User: The target is the flagellar protein FlgN from Desulfovibrionales.

Target sequence: MQQSIFDALHRQAQGTELLCMLLQEEYALLRAGRPDHVAGLEMSIQELIRQLVRERECMRRLLNGWGYAGLNDFVGRVDGPSADNFLLWRRKLADWEQDCARQATMNADLAMAMWKQSGQLLSHFQNQVAPRERNTYTAKGSWHNRPSTAALVRGRL

Starting minibinder: DEAVAELLRELLSLAESSDSDDPPSDDLVSELAKKFVKAIRENRNAESNVELIRAFIRVVFGPRARD

Folding the sequences together gives this model.
């Protein structure tokens, strides 16, 4: 019982660490002015975020199936010889989630600043053109839109 | 290109092992993550980048990644 919850938490933490590494690389590529490489990396980031969202939902279902309201409820009840290791990984996951959110914000800010440098009028148009409701143009009933780091951050949070 | 193909083969081999109850060690996962970042840094092909991350996801998450 506790082992399957720990294994899910451990996998979530490992995937979140990779996400943090990818977001750091995205920042470096943006600073280096390599937008072609950023586009490819963003595809990997989006795919990993999709998986992490699925895994979070799976963990919630697992916890609910054992009668826990959520991870915090389980944390308050965990005991025995593996409790310290579980709490260590929970802290790692929480720290990495915060790091990912912070890095994604930095990436979005840098990308916006770079767009402003390339043209004031173009930046002005982009602010007017991209409300979320207007970006459902080709989606077949889905609101998902792949173009920006800011959209990835919002989908994450 | 050749580095991406080699890493993909390595990841798919490890994903098959993870599916069979032998999860990779934390150190191996960390090493693979570093190799992944290095390979994707220079790769402009979005399709191969998606293949790489899907293989990595299988290594870490196992059978559940296919659902």
């Amino acid at each position: 019982m506790q082992q399957s919850i720990f294994d899910a938490l451990h996998r979530q933490a490992q995937g979140t660490e990779l996400l943090c590494m990818l977001l750091q690389e995205e920042y470096a590529l943006l600073r280096a002015g390599r937008p072609d490489h950023v586009a490819g990396l963003e595809m990997s980031i989006q795919e990993l975020i999709r998986q992490l969202v699925r895994e979070r939902e799976c963990m919630r279902r697992l916890l609910n199936g054992w009668g826990y309201a959520g991870l915090n409820d389980f944390v308050g009840r965990v005991d025995g010889p593996s409790a310290d290791n579980f709490l260590l990984w929970r802290r790692k996951l929480a720290d990495w989630e915060q790091d990912c959110a912070r890095q994604a914000t930095m990436n979005a800010d840098l990308a916006m600043a770079m767009w402003k440098q390339s043209g004031q009028l173009l930046s002005h148009f982009q602010n007017q053109v991209a409300p979320r409701e207007r970006n459902t143009y080709t989606a077949k009933g889905s609101w998902h839109n792949r173009p920006s780091t800011a959209a990835l951050v919002r989908g994450r949070l | 290109d050749e580095a991406v193909a080699e890493l993909l083969r390595e990841l798919l081999s490890l994903a098959e092992s993870s599916d069979s109850d032998d999860p990779p060690s934390d150190d191996l996962v960390s090493e693979l993550a570093k190799k992944f970042v290095k390979a994707i840094r220079e790769n402009r092909n979005a399709e191969s980048n998606v293949e790489l991350i899907r293989a990595f996801i299988r290594v870490v998450f196992g059978p559940r990644a296919r659902d």

Reply: All structures and binding effects discussed here are predictions from computer models of the interface, not measurements.

User: How does the binder fare with V29T+I40F+R44H+I57L?

Reply: This mutant is strongly disfavored by the calculation, so the starting design remains the running best. In the binder's second helix, T29 adds a hydrogen bond to target Q14 as D26 loses its own, and F40 extends from target L41 to target L29 and G40. In the following loop, H44 trades a salt bridge with target D36 for a hydrogen bond to target H37. In the third helix, L57 keeps target Q51 but loses E47 and L48. The losses may outweigh the gains, but no single substitution can be blamed.

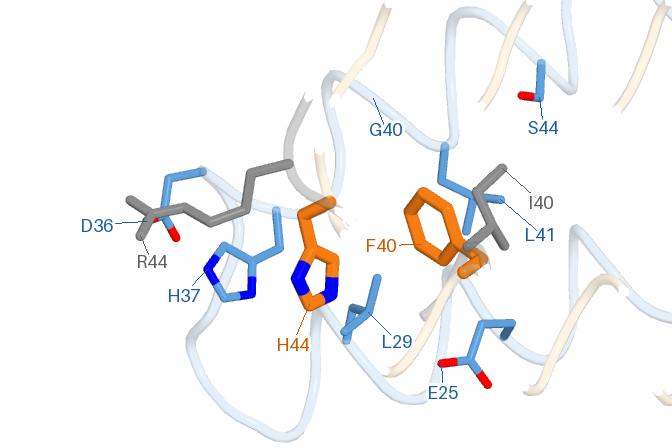
I40F and R44H near target L29, D36, H37, G40 and L41, with old side chains gray, new ones orange and target residues blue. Each close-up shows one of several predicted models, with close polar atoms joined by dashes; only those that persist from model to model count as bonds in the text.

User: What about F36P?

Reply: Much weaker binding is predicted, and the model cannot place the binder reliably. Binder F36 rests against target L22 from within the second helix. Proline lacks the backbone NH that a helix needs, so it probably distorts this binding helix.

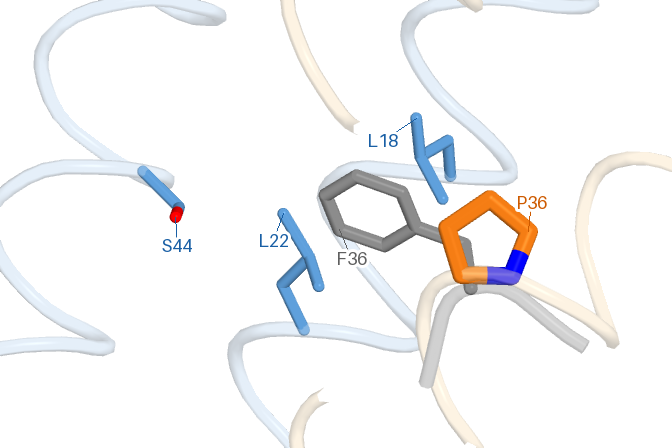
F36P with target L18, L22 and S44.

User: And K34V+V60D?

Reply: The calculation heavily disfavors the pair and finds no dependable binding arrangement. Binder K34 only grazes target M21, while V60, in the third helix, lies against target R11. Aspartate might seem a good partner for arginine, but it removes a nonpolar surface and is a poor helix former. That could be the cost, though K34V may contribute.

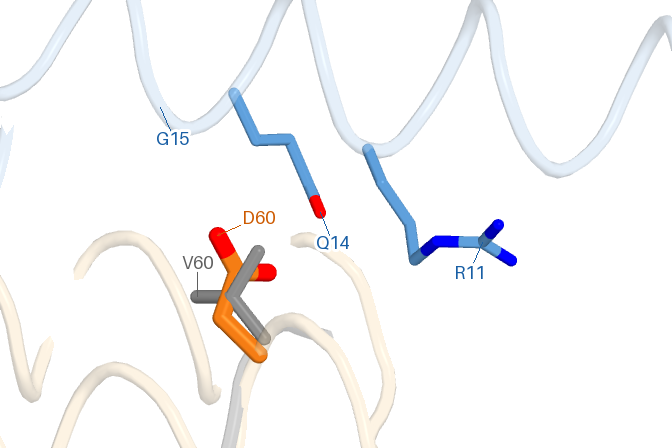
V60D with target R11, Q14 and G15.

User: What does A33R+I40M do?

Reply: It is predicted to bind more tightly and becomes the running best. Binder A33 contacts only target M21. Arginine lays its long side chain along target E17, L18 and M21, forms a salt bridge with E17 and hydrogen-bonds to the backbone of target Q14. Binder M40 keeps isoleucine's contact with target L41, and binder F36 gains target L18. Arginine's hydrocarbon stem and charged tip suit this mixed patch and plausibly explain the gain, although the methionine may help too.

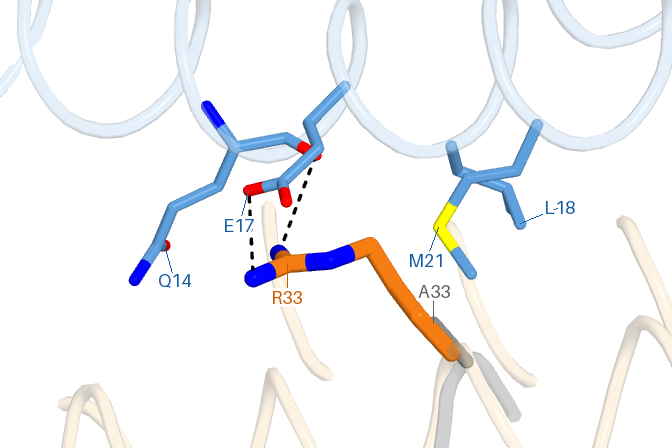
A33R with target Q14, E17, L18 and M21.

User: How about V29L on top of that?

Reply: The calculation favors it, and L29 is carried forward. Like valine, leucine sits against target Q14, but binder R33, a helical turn away, now makes a further hydrogen bond to Q14. Leucine may help position these side chains, and it generally suits a helix better than valine does.

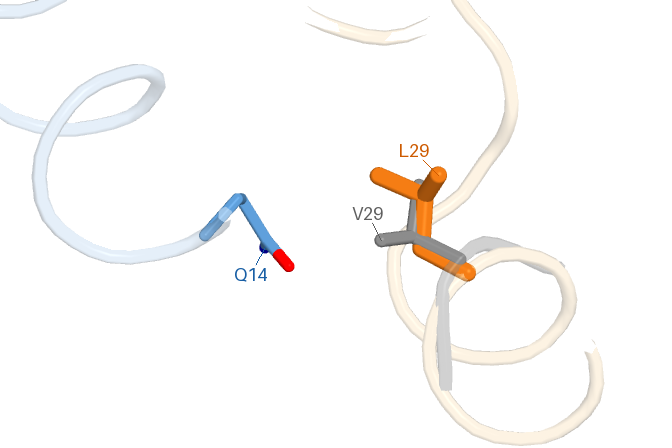
V29L with target Q14.

User: Does D67Q, at the binder's C-terminus, matter?

Reply: Predicted binding is essentially unchanged, so the running best stands. The aspartate has no lasting contact with the target, and glutamine only brushes target R54. Binder R64 gains a salt bridge with target E55, to no evident benefit.

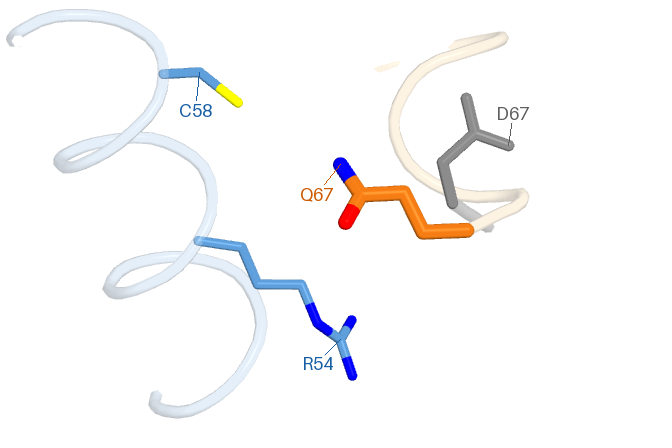
D67Q with target R54 and C58.

User: What happens with R33Y+F36Y+I53V+F56L?

Reply: This mutant is predicted to bind more weakly and is dropped. Binder Y33 keeps the bond to the backbone of target Q14, but loses the other Q14 hydrogen bond and the salt bridge with target E17. Binder Y36 loses target L18, V53 loses target L48, and L56 still meets target L18. The missing charge at position 33 is a reasonable suspect, though the effects cannot be separated.

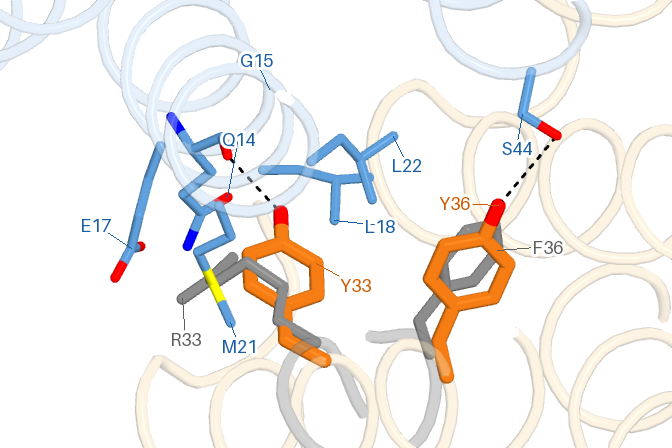
R33Y and F36Y with target Q14, E17, L18, M21 and L22.

User: And N49L?

Reply: It is disfavored by the calculation, and N49 stays. At the start of the binder's third helix, either residue hydrogen-bonds to target S44 through its backbone. Binder F36 loses contact with target L18, but the local contacts do not explain the decline.

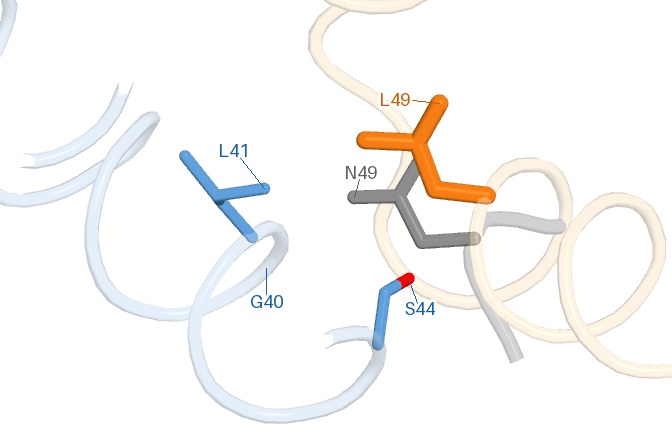
N49L with target G40, L41 and S44.

User: What is the outcome for L29A+R44S?

Reply: Weaker binding is expected, so neither is kept. Binder A29 hardly reaches target Q14, and binder R33 loses its hydrogen bonds to that residue, which fits a supporting role for leucine. Binder S44 still touches target H37 and D36, but cannot form arginine's salt bridge with D36. Either loss could matter.

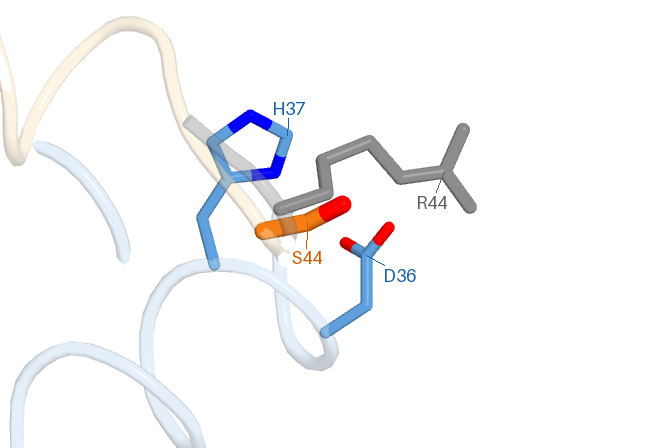
R44S with target D36 and H37.

User: How does I57N compare?

Reply: The calculation finds little difference, and the running best keeps I57. Isoleucine contacts target E47, L48 and Q51, whereas asparagine meets only Q51. The extra nonpolar contact apparently contributes little at this largely polar spot.

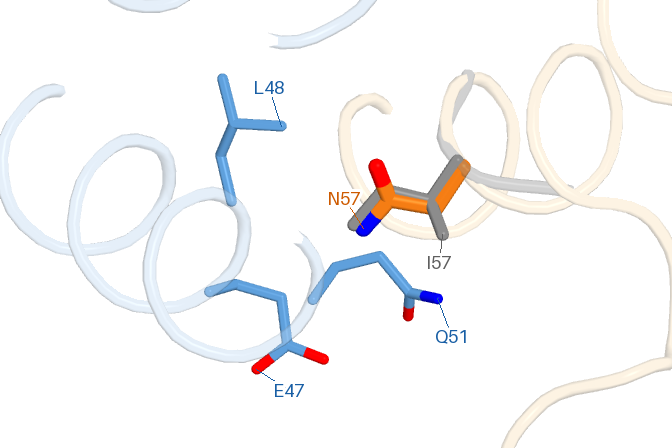
I57N with target E47, L48 and Q51.

User: What about reversing a charge with R64E?

Reply: Predicted binding stays about level, and the substitution is not adopted. Binder R64, in the tail, lies near the similarly charged target R11. Glutamate removes that possible repulsion but finds no stable partner, suggesting that this position has little influence.

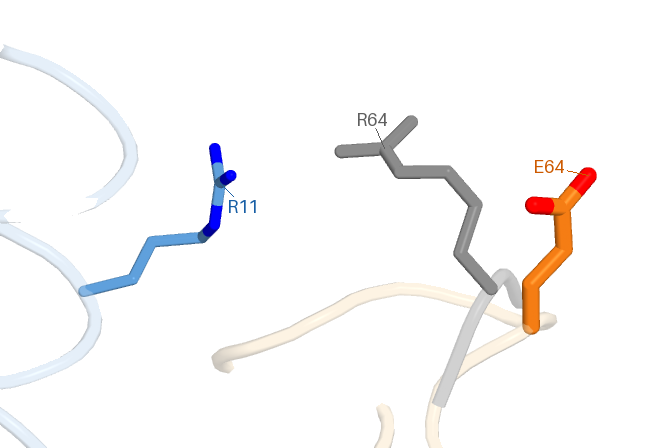
R64E with target R11.

User: What does F36V+I53V+I57N+D67Q give?

Reply: Tighter binding is predicted, making this mutant the running best. Binder V36 gives up phenylalanine's contacts with target L18 and L22. Binder V53 keeps target L48 but loses S44 and E47, N57 keeps only target Q51, and Q67 makes no lasting contact. Elsewhere, binder M40 moves from target L41 to L22, binder A46 meets target G40, and the backbone hydrogen bond to target S44 passes from binder N49 to V50. Smaller side chains may let the helices settle differently against the target. I57N and D67Q are each neutral alone, which points toward the valines or a joint effect.

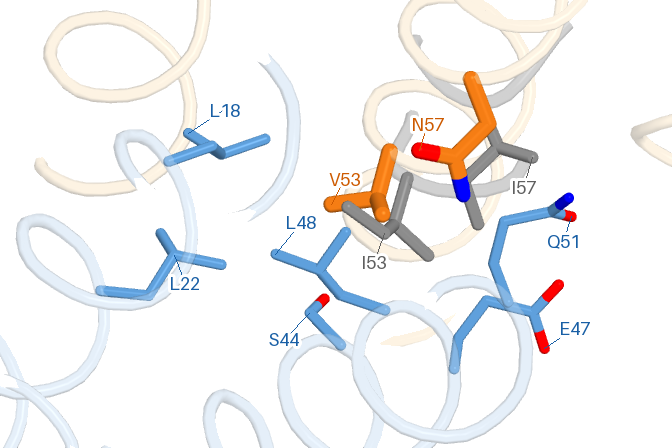
I53V and I57N with target S44, E47, L48 and Q51.

User: How does N49M do in this new setting?

Reply: There is no clear change in predicted binding, so N49 remains. Asparagine now only skims target S44, while methionine reaches target G40 and L41. Binder R44 gains a salt bridge with target E25 but loses its hydrogen bond to target H37, and binder V50 loses its bond to target S44. The gains and losses may cancel.

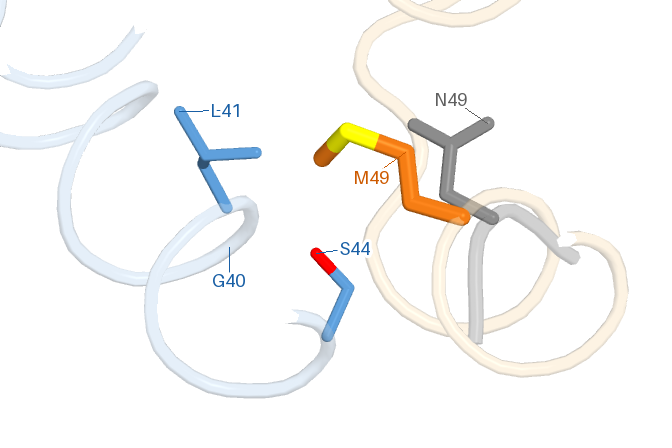
N49M with target G40, L41 and S44.

User: And R33L+N49Y+R54H+A65H?

Reply: The calculation strongly disfavors this mutant and yields no trustworthy complex. Leucine cannot supply binder R33's polar bonds to target Q14 and E17, and histidine, usually uncharged, is a poor replacement for binder R54 in its salt bridge with target E47. Binder N49 and A65 have only marginal contacts, with target S44 and Q51 respectively. Removing both arginines is a plausible cause, but the new contacts are unknown.

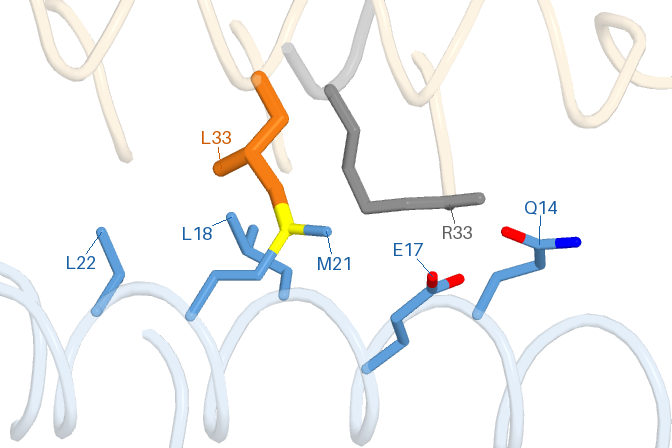
R33L with target Q14, E17, L18, M21 and L22.

User: What about D26F+R33L+M40F+N49K?

Reply: Binding is predicted to be far weaker, with the binder's placement uncertain. Binder D26 hydrogen-bonds to target H10 and Q14, which phenylalanine cannot do, and R33L removes the neighboring polar links. M40F puts a rigid ring where methionine meets target L22, and N49K adds a charge near target S44. Stripping polar groups from around target Q14 is probably costly, though no substitution is isolated.

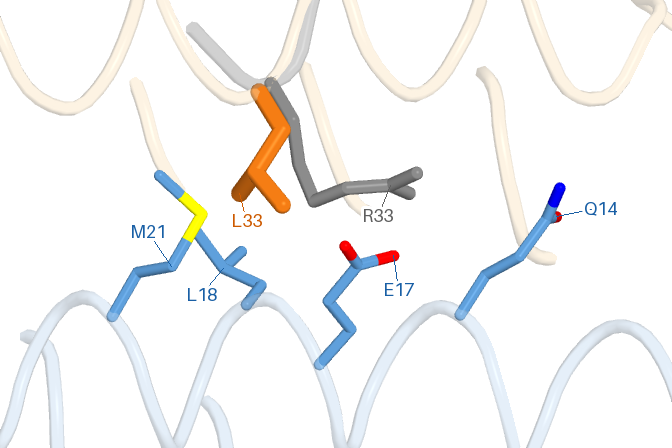
R33L with target Q14, E17, L18 and M21.

User: How does N49D+F56A+A65G+Q67D turn out?

Reply: It is heavily disfavored by the calculation, which settles on no convincing complex. Binder F56, in the third helix, lies against target L18, and alanine is probably too short to replace it. The other three positions contact the target faintly or not at all, so the lost ring is the leading suspect, though they could also affect the binder's fold.

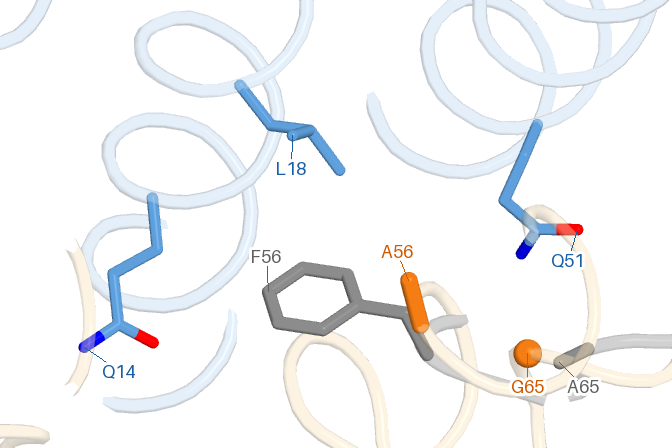
F56A and A65G with target Q14, L18 and Q51.

User: What comes of R33K+R44K+V53I+N57Y?

Reply: The model predicts weaker binding, and the running best holds. Binder K33 keeps the salt bridge with target E17 and a hydrogen bond to target Q14, but misses the Q14 backbone. Binder K44 exchanges a hydrogen bond to target H37 for a salt bridge with target D36. Binder I53 regains target S44 and E47, and Y57 stays against target Q51. Meanwhile, binder M40 leaves target L22, and binder A46 and V50 lose their recently gained links to target G40 and S44. Both lysine's simpler tip and the added bulk in the third helix may contribute.

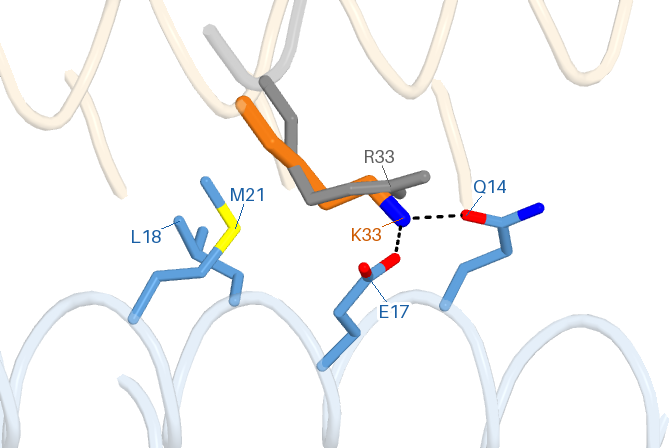
R33K with target Q14, E17, L18 and M21.

User: And L29M+R33N?

Reply: The pair is disfavored by the calculation and is not kept. Binder M29 makes only glancing contact with target Q14. Binder N33 still meets target L18 and M21, but makes none of arginine's bonds to target Q14 and E17, probably because it is short and uncharged. Binder M40 again leaves target L22.

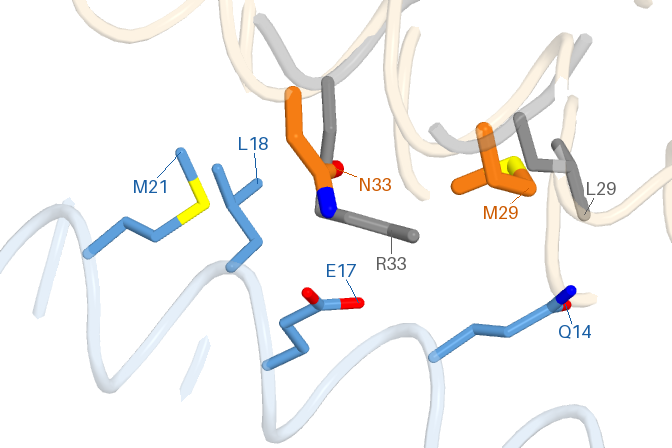
R33N and L29M with target Q14, E17, L18 and M21.

User: What does R33A+V53I+N57I+Q67D do?

Reply: Predicted binding falls sharply. Binder A33 scarcely reaches target L18 and M21, and binder D26 loses its hydrogen bond to target Q14. Binder I57 recovers target E47 and L48, but I53 shifts from target L48 to S44, binder V50 loses S44, and D67 has no regular partner. All four substitutions restore starting residues, and the result fits an important role for R33 without proving it.

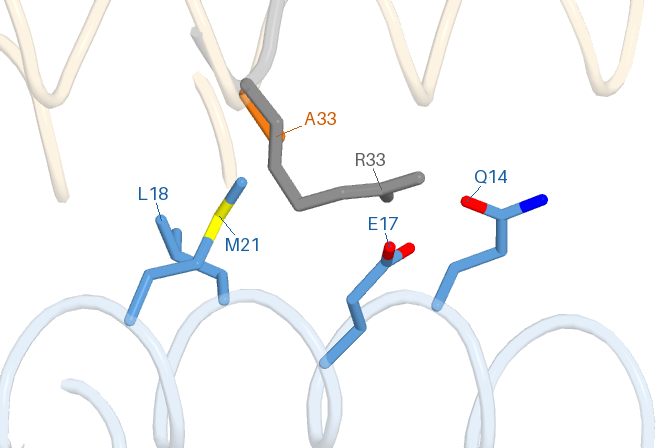
R33A with target Q14, E17, L18 and M21.

User: Which design comes out best overall?

Reply: The best carries V29L+A33R+F36V+I40M+I53V+I57N+D67Q. It is predicted to bind much more tightly than the starting design, and its interface is modelled with confidence.

Final sequence: DEAVAELLRELLSLAESSDSDDPPSDDLLSELRKKVVKAMRENRNAESNVELVRAFNRVVFGPRARQ

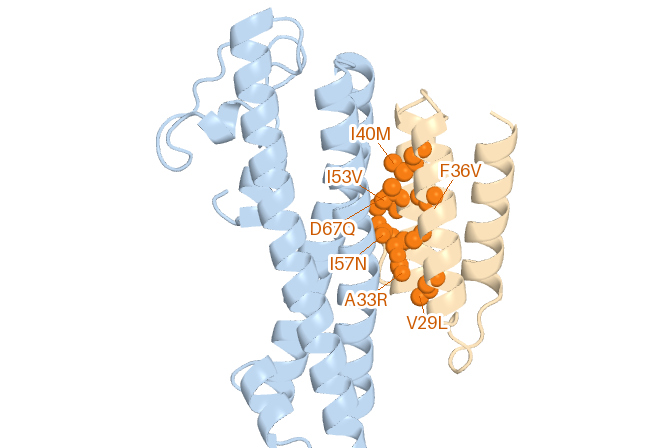
The whole final complex, with the target pale blue, the binder pale orange and side chains that differ from the start as orange spheres.

User: What does this target want from a binder?

Reply: The predictions favor a long, positively charged side chain at binder position 33, able to lie along target L18 and M21 while bonding to target E17 and Q14. Every mutant that replaces this arginine is disfavored, even with lysine, though each carries other substitutions. Nearby, binder L29 is favored against target Q14, and binder D26 supplies hydrogen bonds to target H10 and Q14.

The modelled nonpolar contacts come from binder V37 against target M21, M40 against target L22, V53 against target L48 and F56 against target L18. Binder V60 and F61 lie against target R11, while binder R41 and R54 pair with target E25 and E47. Several of these are never varied, so their roles rest on structure alone.

More bulk is not always favored: the best design has valines at binder positions 36 and 53. Positions 57, 64 and 67 tolerate the single substitutions tried, while at 49 leucine is disfavored and methionine, in a different background, is neutral. The predictions argue against proline in the second helix and against losing the polar bonds around target Q14 and E17. More tentatively, they discourage shrinking binder F56 or putting aspartate at position 60.